Side-chain swaps in a minibinder against a FeoA-like protein

The starting design is an 87-residue minibinder, modelled with one of its strands lying along a strand of its target, a ferrous iron transporter FeoA-like domain-containing protein from Bacillota.

Target sequence: MIGKRKNKNSKKSADSIYYAKDDFQYVITSAPELGILKSLGIVKNAIVRKKMTHRMGGPVLLMVESSEIAVGKDIAEKIMVRG

Starting design: DLKKYAKNNSVLAIQRDKKMGTATVLIQDKKLKKNYVVIGMSDKDAKEIVKIAKKEGAKKGAKEALKEYGLSVDNLDDNIVFVYEEN

The predicted pose of the binder on its target:
């Protein structure tokens, strides 16, 4: 949705790793406070590589060191990144 | 507990978070020297993976979990220890 761009500071899920460009490296700007994400290093300021969104509606595949991580859409949409 | 098993064995670990209604699946494969993780697996899918792991073995449970999330691995270790926890 949207409308008035000049007066609206909107945070869209489009800034999330879920919608981000495949096969690219990102810095995490925010992530859900889930213990498993912290344990895997998926936290603010961490560097992750996105392989792909597996399929429409499917998980996001990430690489962190030697781990391949699939993050379900609902959680991946809440992981925000910058390039 | 998990690090203890992973030191000597490949592991399929499933932890359900009943508050969130999701599960995390960790597969550490000592033969392949790789870790595979599924975060945010639905509770329904997690129950199915647990059922398969208990009845047909941890290797088969691990393959099914990875396949559902697009992580296809054909050469998983034959000797996988299954660990299951609910929070």
């Amino acid at each position: 949705m949207i409308g008035k761009r000049k007066n609206k500071n909107s945070k869209k899920s489009a800034d999330s790793i879920y919608y981000a460009k495949d096969d690219f490296q990102y810095v995490i700007t925010s992530a859900p406070e889930l213990g498993i994400l912290k344990s895997l290093g998926i936290v603010k300021n961490a560097i992750v590589r996105k392989k792909m969104t597996h399929r429409m509606g499917g998980p996001v595949l990430l690489m962190v060191e030697s781990s391949e991580i699939a993050v379900g859409k609902d959680i991946a949409e809440k992981i925000m990144v910058r390039g | 507990d998990l690090k203890k098993y992973a030191k000597n064995n490949s592991v399929l670990a499933i932890q359900r978070d009943k508050k969130m209604g999701t599960a995390t699946v960790l597969i550490q494969d000592k033969k392949l020297k790789k870790n595979y993780v599924v975060i945010g697996m639905s509770d329904k899918d997690a129950k199915e993976i647990v059922k398969i792991a208990k009845k047909e073995g941890a290797k088969k449970g691990a393959k099914e979990a990875l396949k559902e999330y697009g992580l296809s691995v054909d050469n998983l270790d034959d000797n996988i220890v299954f660990v299951y926890e609910e929070n």

Every structure here, and every gain, loss or lack of change, is a computational estimate rather than a measurement.

On the binder's third strand, N35, V37 and I39 form backbone hydrogen bonds with the target stretch running through E68, A70 and G72. Binder V37 and I39 also reach a hydrophobic patch that includes target L37, L40, I69, V71 and I75. Binder K34 forms a salt bridge with target E68, and binder Y36 lies against the same glutamate. To one side, binder Y69 meets target P59, and binder L71 meets target L61 and A70. Elsewhere, binder M20 and T24 touch target L34 and I36, respectively. Each mutant is compared with the parent sequence, meaning the best design so far, and all swaps are in the binder.

The first mutant combines Y5F with I39A and is predicted to be deleterious. Binder Y5, in the first helix, has no lasting contact with the target, whereas I39 sits in the hydrophobic patch. The mutant cannot be placed reliably on the target. Alanine plausibly leaves the patch underfilled, but the two swaps are not tested separately.

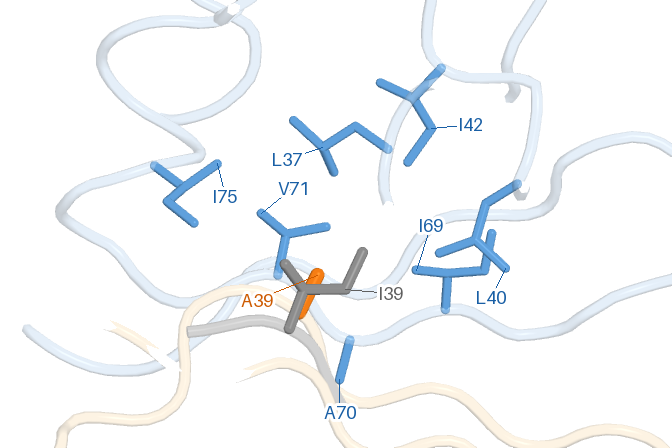
The I39A swap, with the old side chain in gray, the new one in orange, and target residues including L37, L40, I69 and V71 in blue. Throughout, dashed lines are the polar contacts of just the one model drawn; only those that persist from model to model count as bonds in the text.

L71N is predicted to be neutral, so the parent sequence stays. The loop leucine rests against target L61 and A70, while the polar asparagine finds no steady partner. Binder M20 also loses target L34. These contacts appear to be dispensable.

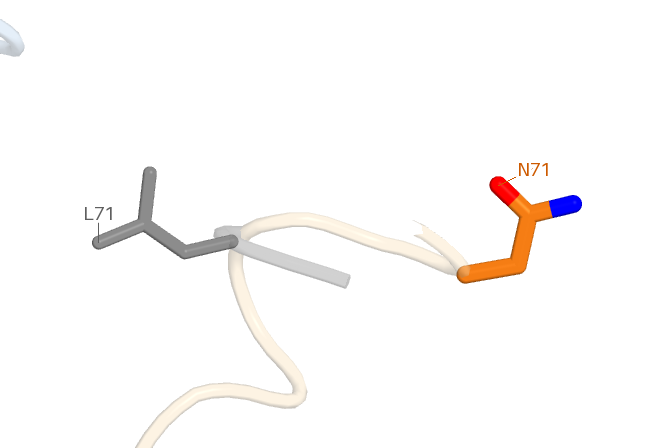
L71N, with the old binder overlaid on the new pose and no target residue near enough to draw.

For L71P the predicted effect is again negligible, and leucine remains. Proline touches target E68 in place of L61 and A70. Binder V38 gains contact with target A70, while binder M20 and I39 lose target L34 and L37, respectively. The interface seems to absorb this rearrangement at little net cost.

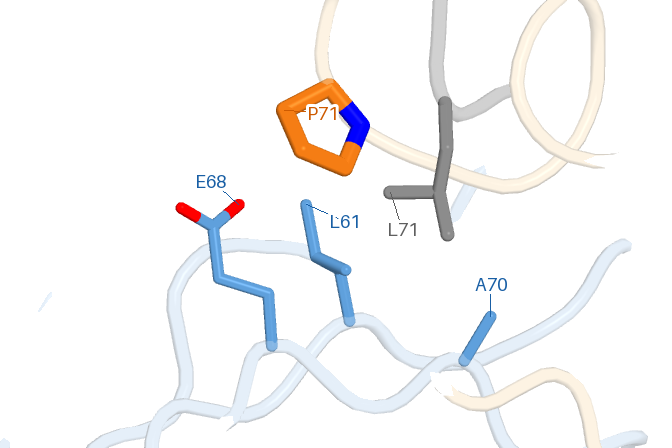
L71P beside target L61, E68 and A70.

Pairing Y69Q with L71K has a negative predicted effect. In the parent sequence, Y69 on the third helix covers target P59, and L71 covers target L61 and A70. The mutant gives no trustworthy binding arrangement. Aromatic rings stack well against proline, and position 71 has tolerated other swaps, so suspicion falls on the lost tyrosine, although the new lysine could also contribute.

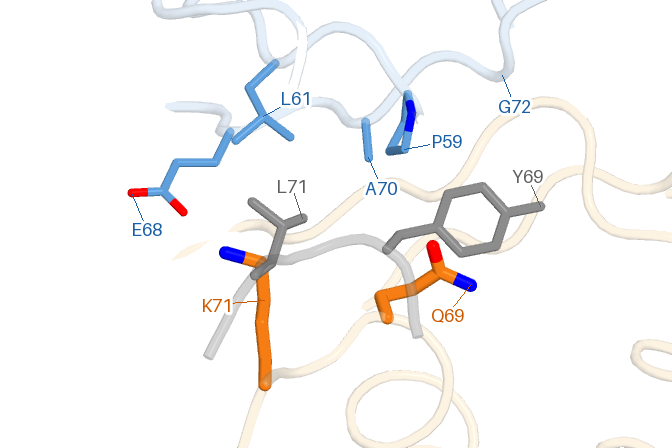
Y69Q and L71K with target P59, L61, E68, A70 and G72.

The mutant carrying V38I and S72T is predicted to be beneficial, and it becomes the parent sequence. Binder position 38, on the third strand, only grazes target A70 as either valine or isoleucine. Loop position 72 has no persistent target contact before or after, and binder I39 loses target L37. The contacts do not explain the gain, and neither swap can be credited alone.

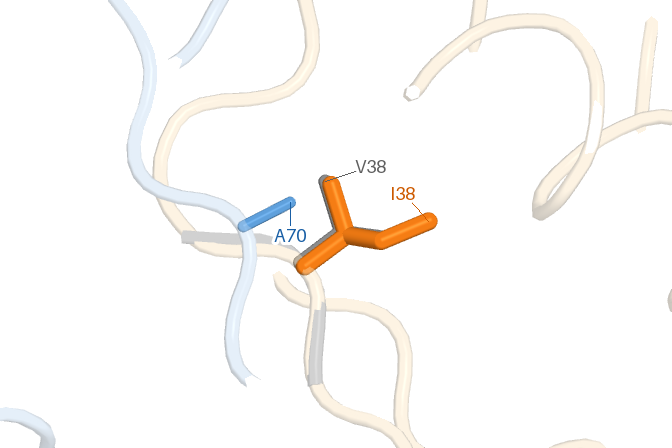
V38I next to target A70.

N35H together with I39W is predicted to be deleterious. Before the swaps, binder N35 pairs with the backbone of target E68, and binder I39 fits among target I36, L40, I69 and V71. Afterward the binder's placement is uncertain. Tryptophan may be too bulky to let the strands pair, though the histidine cannot be excluded as a cause.

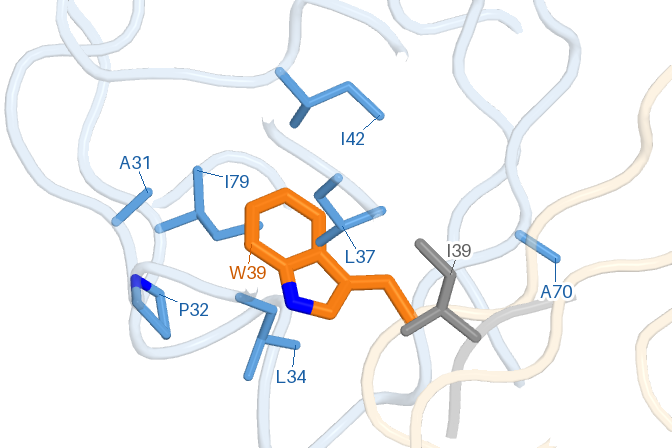
I39W among target residues including P32, L34, L37 and I42.

I39Q alone has a strongly negative predicted effect. The isoleucine's hydrophobic contacts and its backbone bonds to target A70 and G72 give way to a complex that cannot be modelled with confidence. This mutant isolates position 39. The likely problem is that a buried amide needs hydrogen-bond partners, which nonpolar side chains cannot offer.

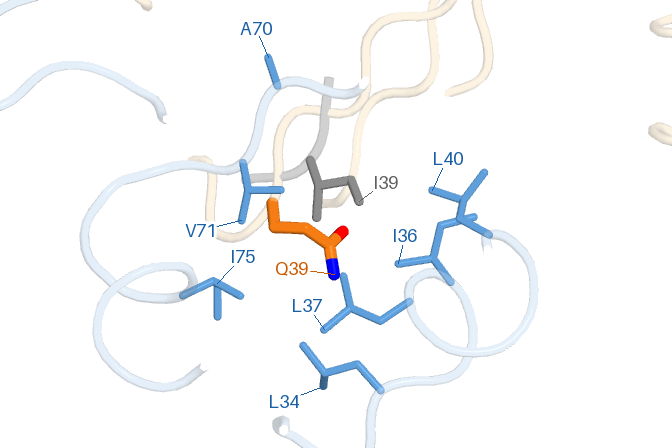
I39Q with target residues including I36, L37, L40 and V71.

L66M is predicted to be strongly beneficial and joins V38I and S72T in the parent sequence. Neither leucine nor methionine at this third-helix position makes steady contact with the target. The changes appear in the following loop, where binder T72 gains hydrogen bonds to target E68, including a backbone bond. Meanwhile binder L71 loses target L61, and binder D74 comes close to the like-charged target E68. Flexible methionine may alter the binder's internal packing and so reposition the loop.

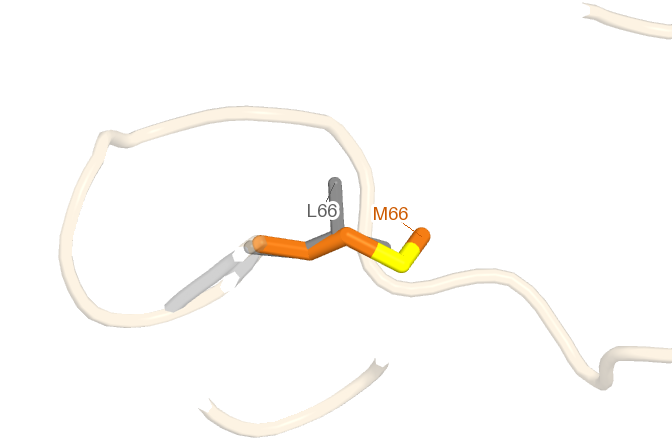
L66M, with no target residue close enough to be shown.

The predicted effect of G40T is strongly negative. This third-strand glycine lightly brushes target G72 and I75, and the threonine mutant has no dependable docked position. A branched side chain probably cannot fit where the two chains approach so closely.

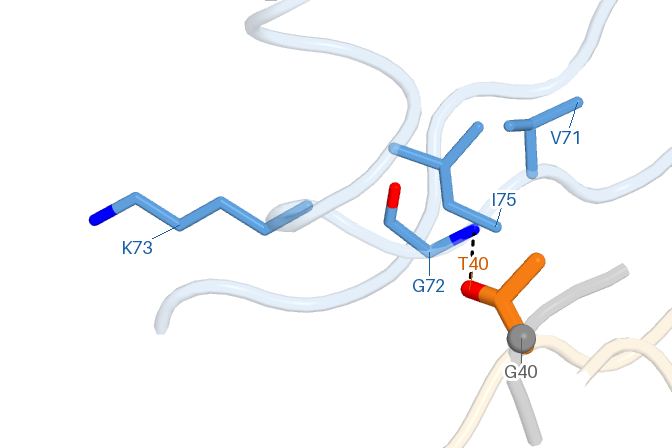
G40T near target V71, G72, K73 and I75.

G70N is predicted to be highly deleterious. The loop glycine only skims target H54 and L61, whereas asparagine makes fuller contact with that histidine, so the contacts alone do not account for the loss. Glycine can adopt backbone angles that cost other residues more, and this loop may depend on that freedom.

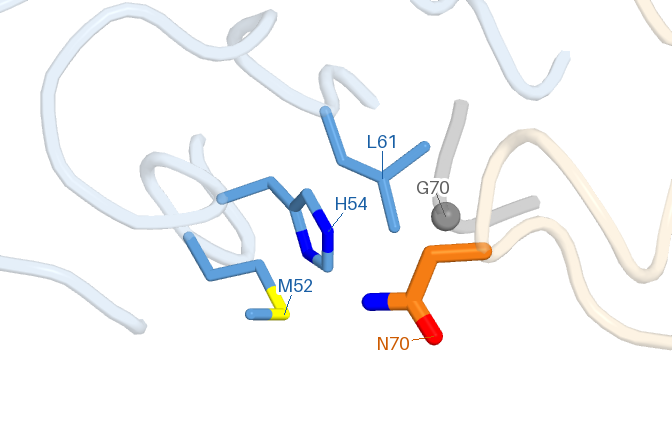
G70N alongside target M52, H54 and L61.

With V37S, the predicted effect is negative. Serine keeps the valine's contacts with target L40 and I69, as well as its backbone bonds to target E68 and A70. The partners are the same, but the chemistry differs: a small hydroxyl side chain presumably covers this nonpolar surface less well, and serine favors a strand less than valine does.

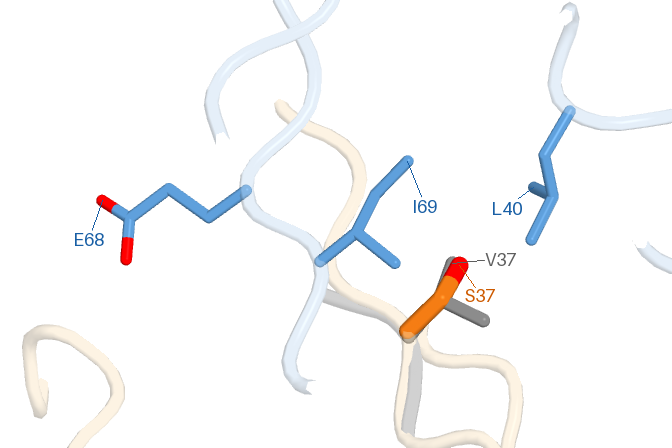
V37S facing target L40, E68 and I69.

Combining V37S with L71I is predicted to be strongly deleterious. Both positions keep their partners, with isoleucine touching target E68 and A70 as leucine now does. However, binder K34 and Y36 lose their contacts with target E68, including the salt bridge. Since V37S alone costs less, L71I seems to add a penalty in this background, perhaps because branching near the backbone disturbs the arrangement around that glutamate.

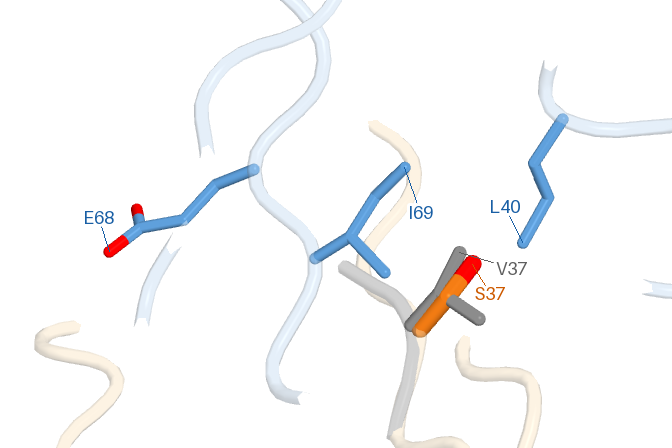
The V37S swap of this double mutant, with target L40, E68 and I69.

Y69G with L71D has a large negative predicted effect. The parent sequence uses these positions to touch target P59, E68 and A70, while the mutant's contacts cannot be assigned reliably. Glycine removes the aromatic ring and may loosen the helix, and aspartate would bring a negative charge near target E68. Either could be responsible.

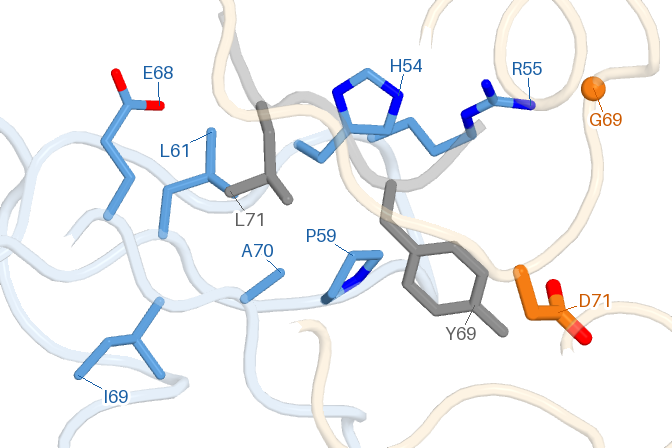
Y69G and L71D overlaid on the earlier design's pose, with target residues including P59, L61, E68 and A70.

E68A, a swap of the binder's own E68, is predicted to be neutral and is not kept. This third-helix glutamate makes only glancing contact with target H54 and R55, and alanine still grazes the histidine. There appears to be little to lose here.

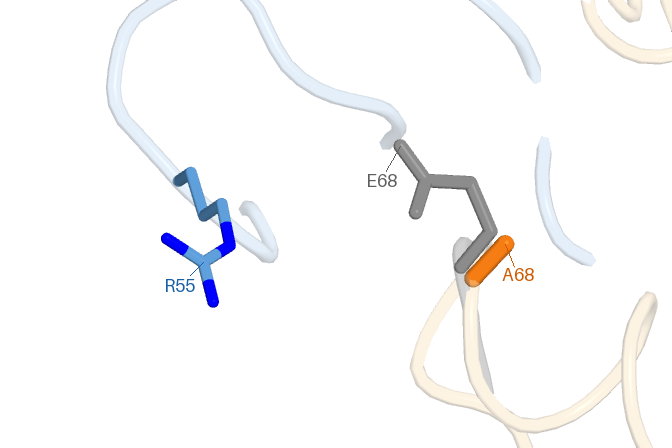
Binder swap E68A near target R55.

The mutant with K3S and Y36A is predicted to be highly deleterious. Binder K3 donates a hydrogen bond to the backbone of target S39, while serine makes no lasting contact. Binder Y36 lies against target E68, which alanine scarcely reaches. Binder K34 also loses its salt bridge to that glutamate, and binder D74 is no longer near it. The tyrosine may help organize this cluster, but the two swaps' effects are not separated.

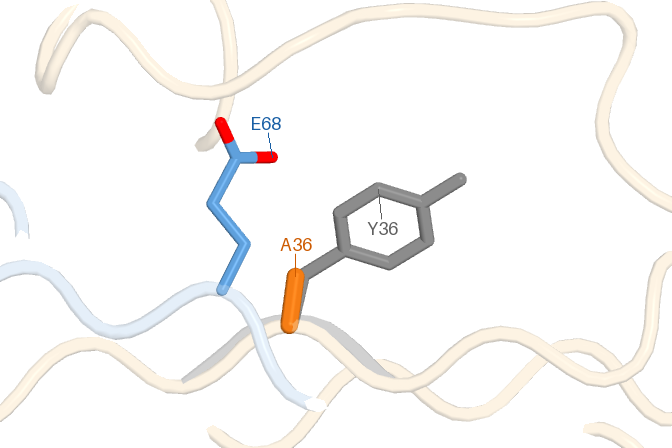
Y36A beside target E68.

M20T has essentially no predicted effect, and the parent sequence is unchanged. The loop methionine is only just in reach of target L34 and I75, and threonine has no regular contact, which suggests that this position contributes little.

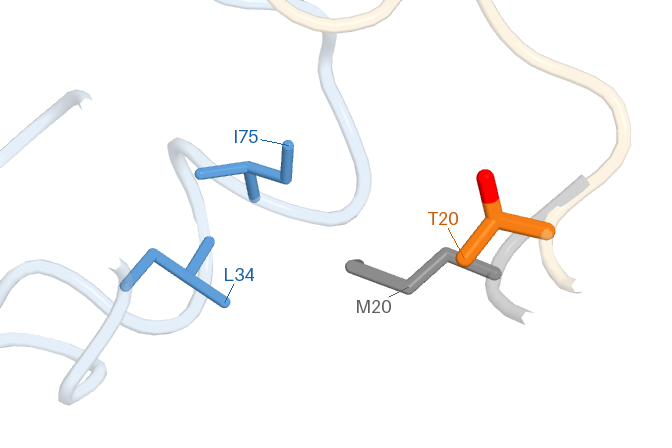
M20T with target L34 and I75.

For K3F the predicted effect is positive, and the swap is carried forward. In the first helix, the lysine's hydrogen bond to the backbone of target S39 is replaced by a ring resting on target S39 and L40. Binder N35 also gains a hydrogen bond to target S67. Phenylalanine probably extends the hydrophobic interface by enough to outweigh the lost polar bond.

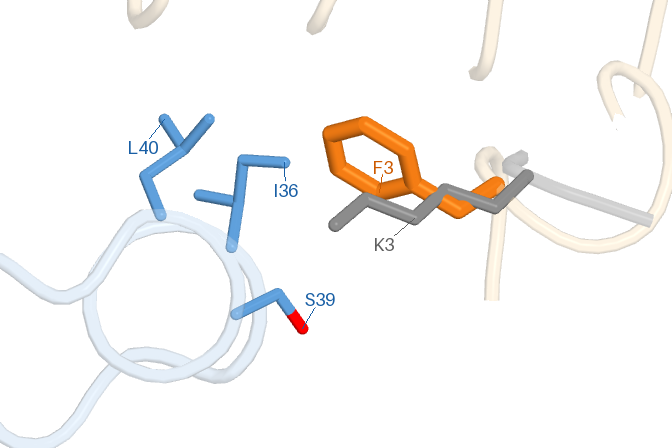
K3F against target I36, S39 and L40.

The best design overall carries K3F, V38I, L66M and S72T. Together these swaps are predicted to be strongly beneficial relative to the start, and the interface is modelled with confidence.

Final design: DLFKYAKNNSVLAIQRDKKMGTATVLIQDKKLKKNYVIIGMSDKDAKEIVKIAKKEGAKKGAKEAMKEYGLTVDNLDDNIVFVYEEN

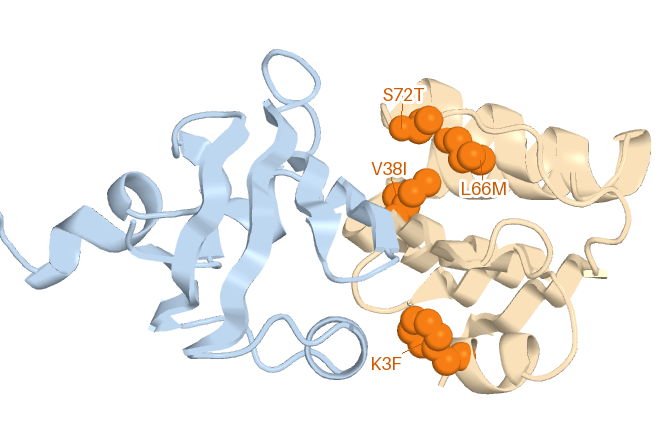
The whole final complex, with the target in pale blue, the binder in pale orange, and side chains that differ from the start as orange spheres.

Against this target, the predictions favor a binder strand that pairs with the backbone from target E68 to G72 and covers the neighboring hydrophobic patch. On the binder, that means branched nonpolar residues at 37 and 39, glycine at 40, and phenylalanine at 3 to reach target L40. They also favor keeping binder K34, Y36 and T72 around target E68, and binder Y69 against target P59, although the swaps at 36, 69 and 72 come only in pairs and K34 is never varied. Methionine at binder 66 and glycine at 70 are preferred, probably for the shape they give the loop, and isoleucine at 38 is supported only together with T72.

Binder positions 20 and 68 tolerate the swaps tried, and 71 accepts asparagine or proline in the starting background. The predictions disfavor polar residues at binder 37 or 39 and the replacements tried for either glycine. With less certainty, they also argue against a very small or very bulky residue at 39 and against removing the rings at 36 and 69.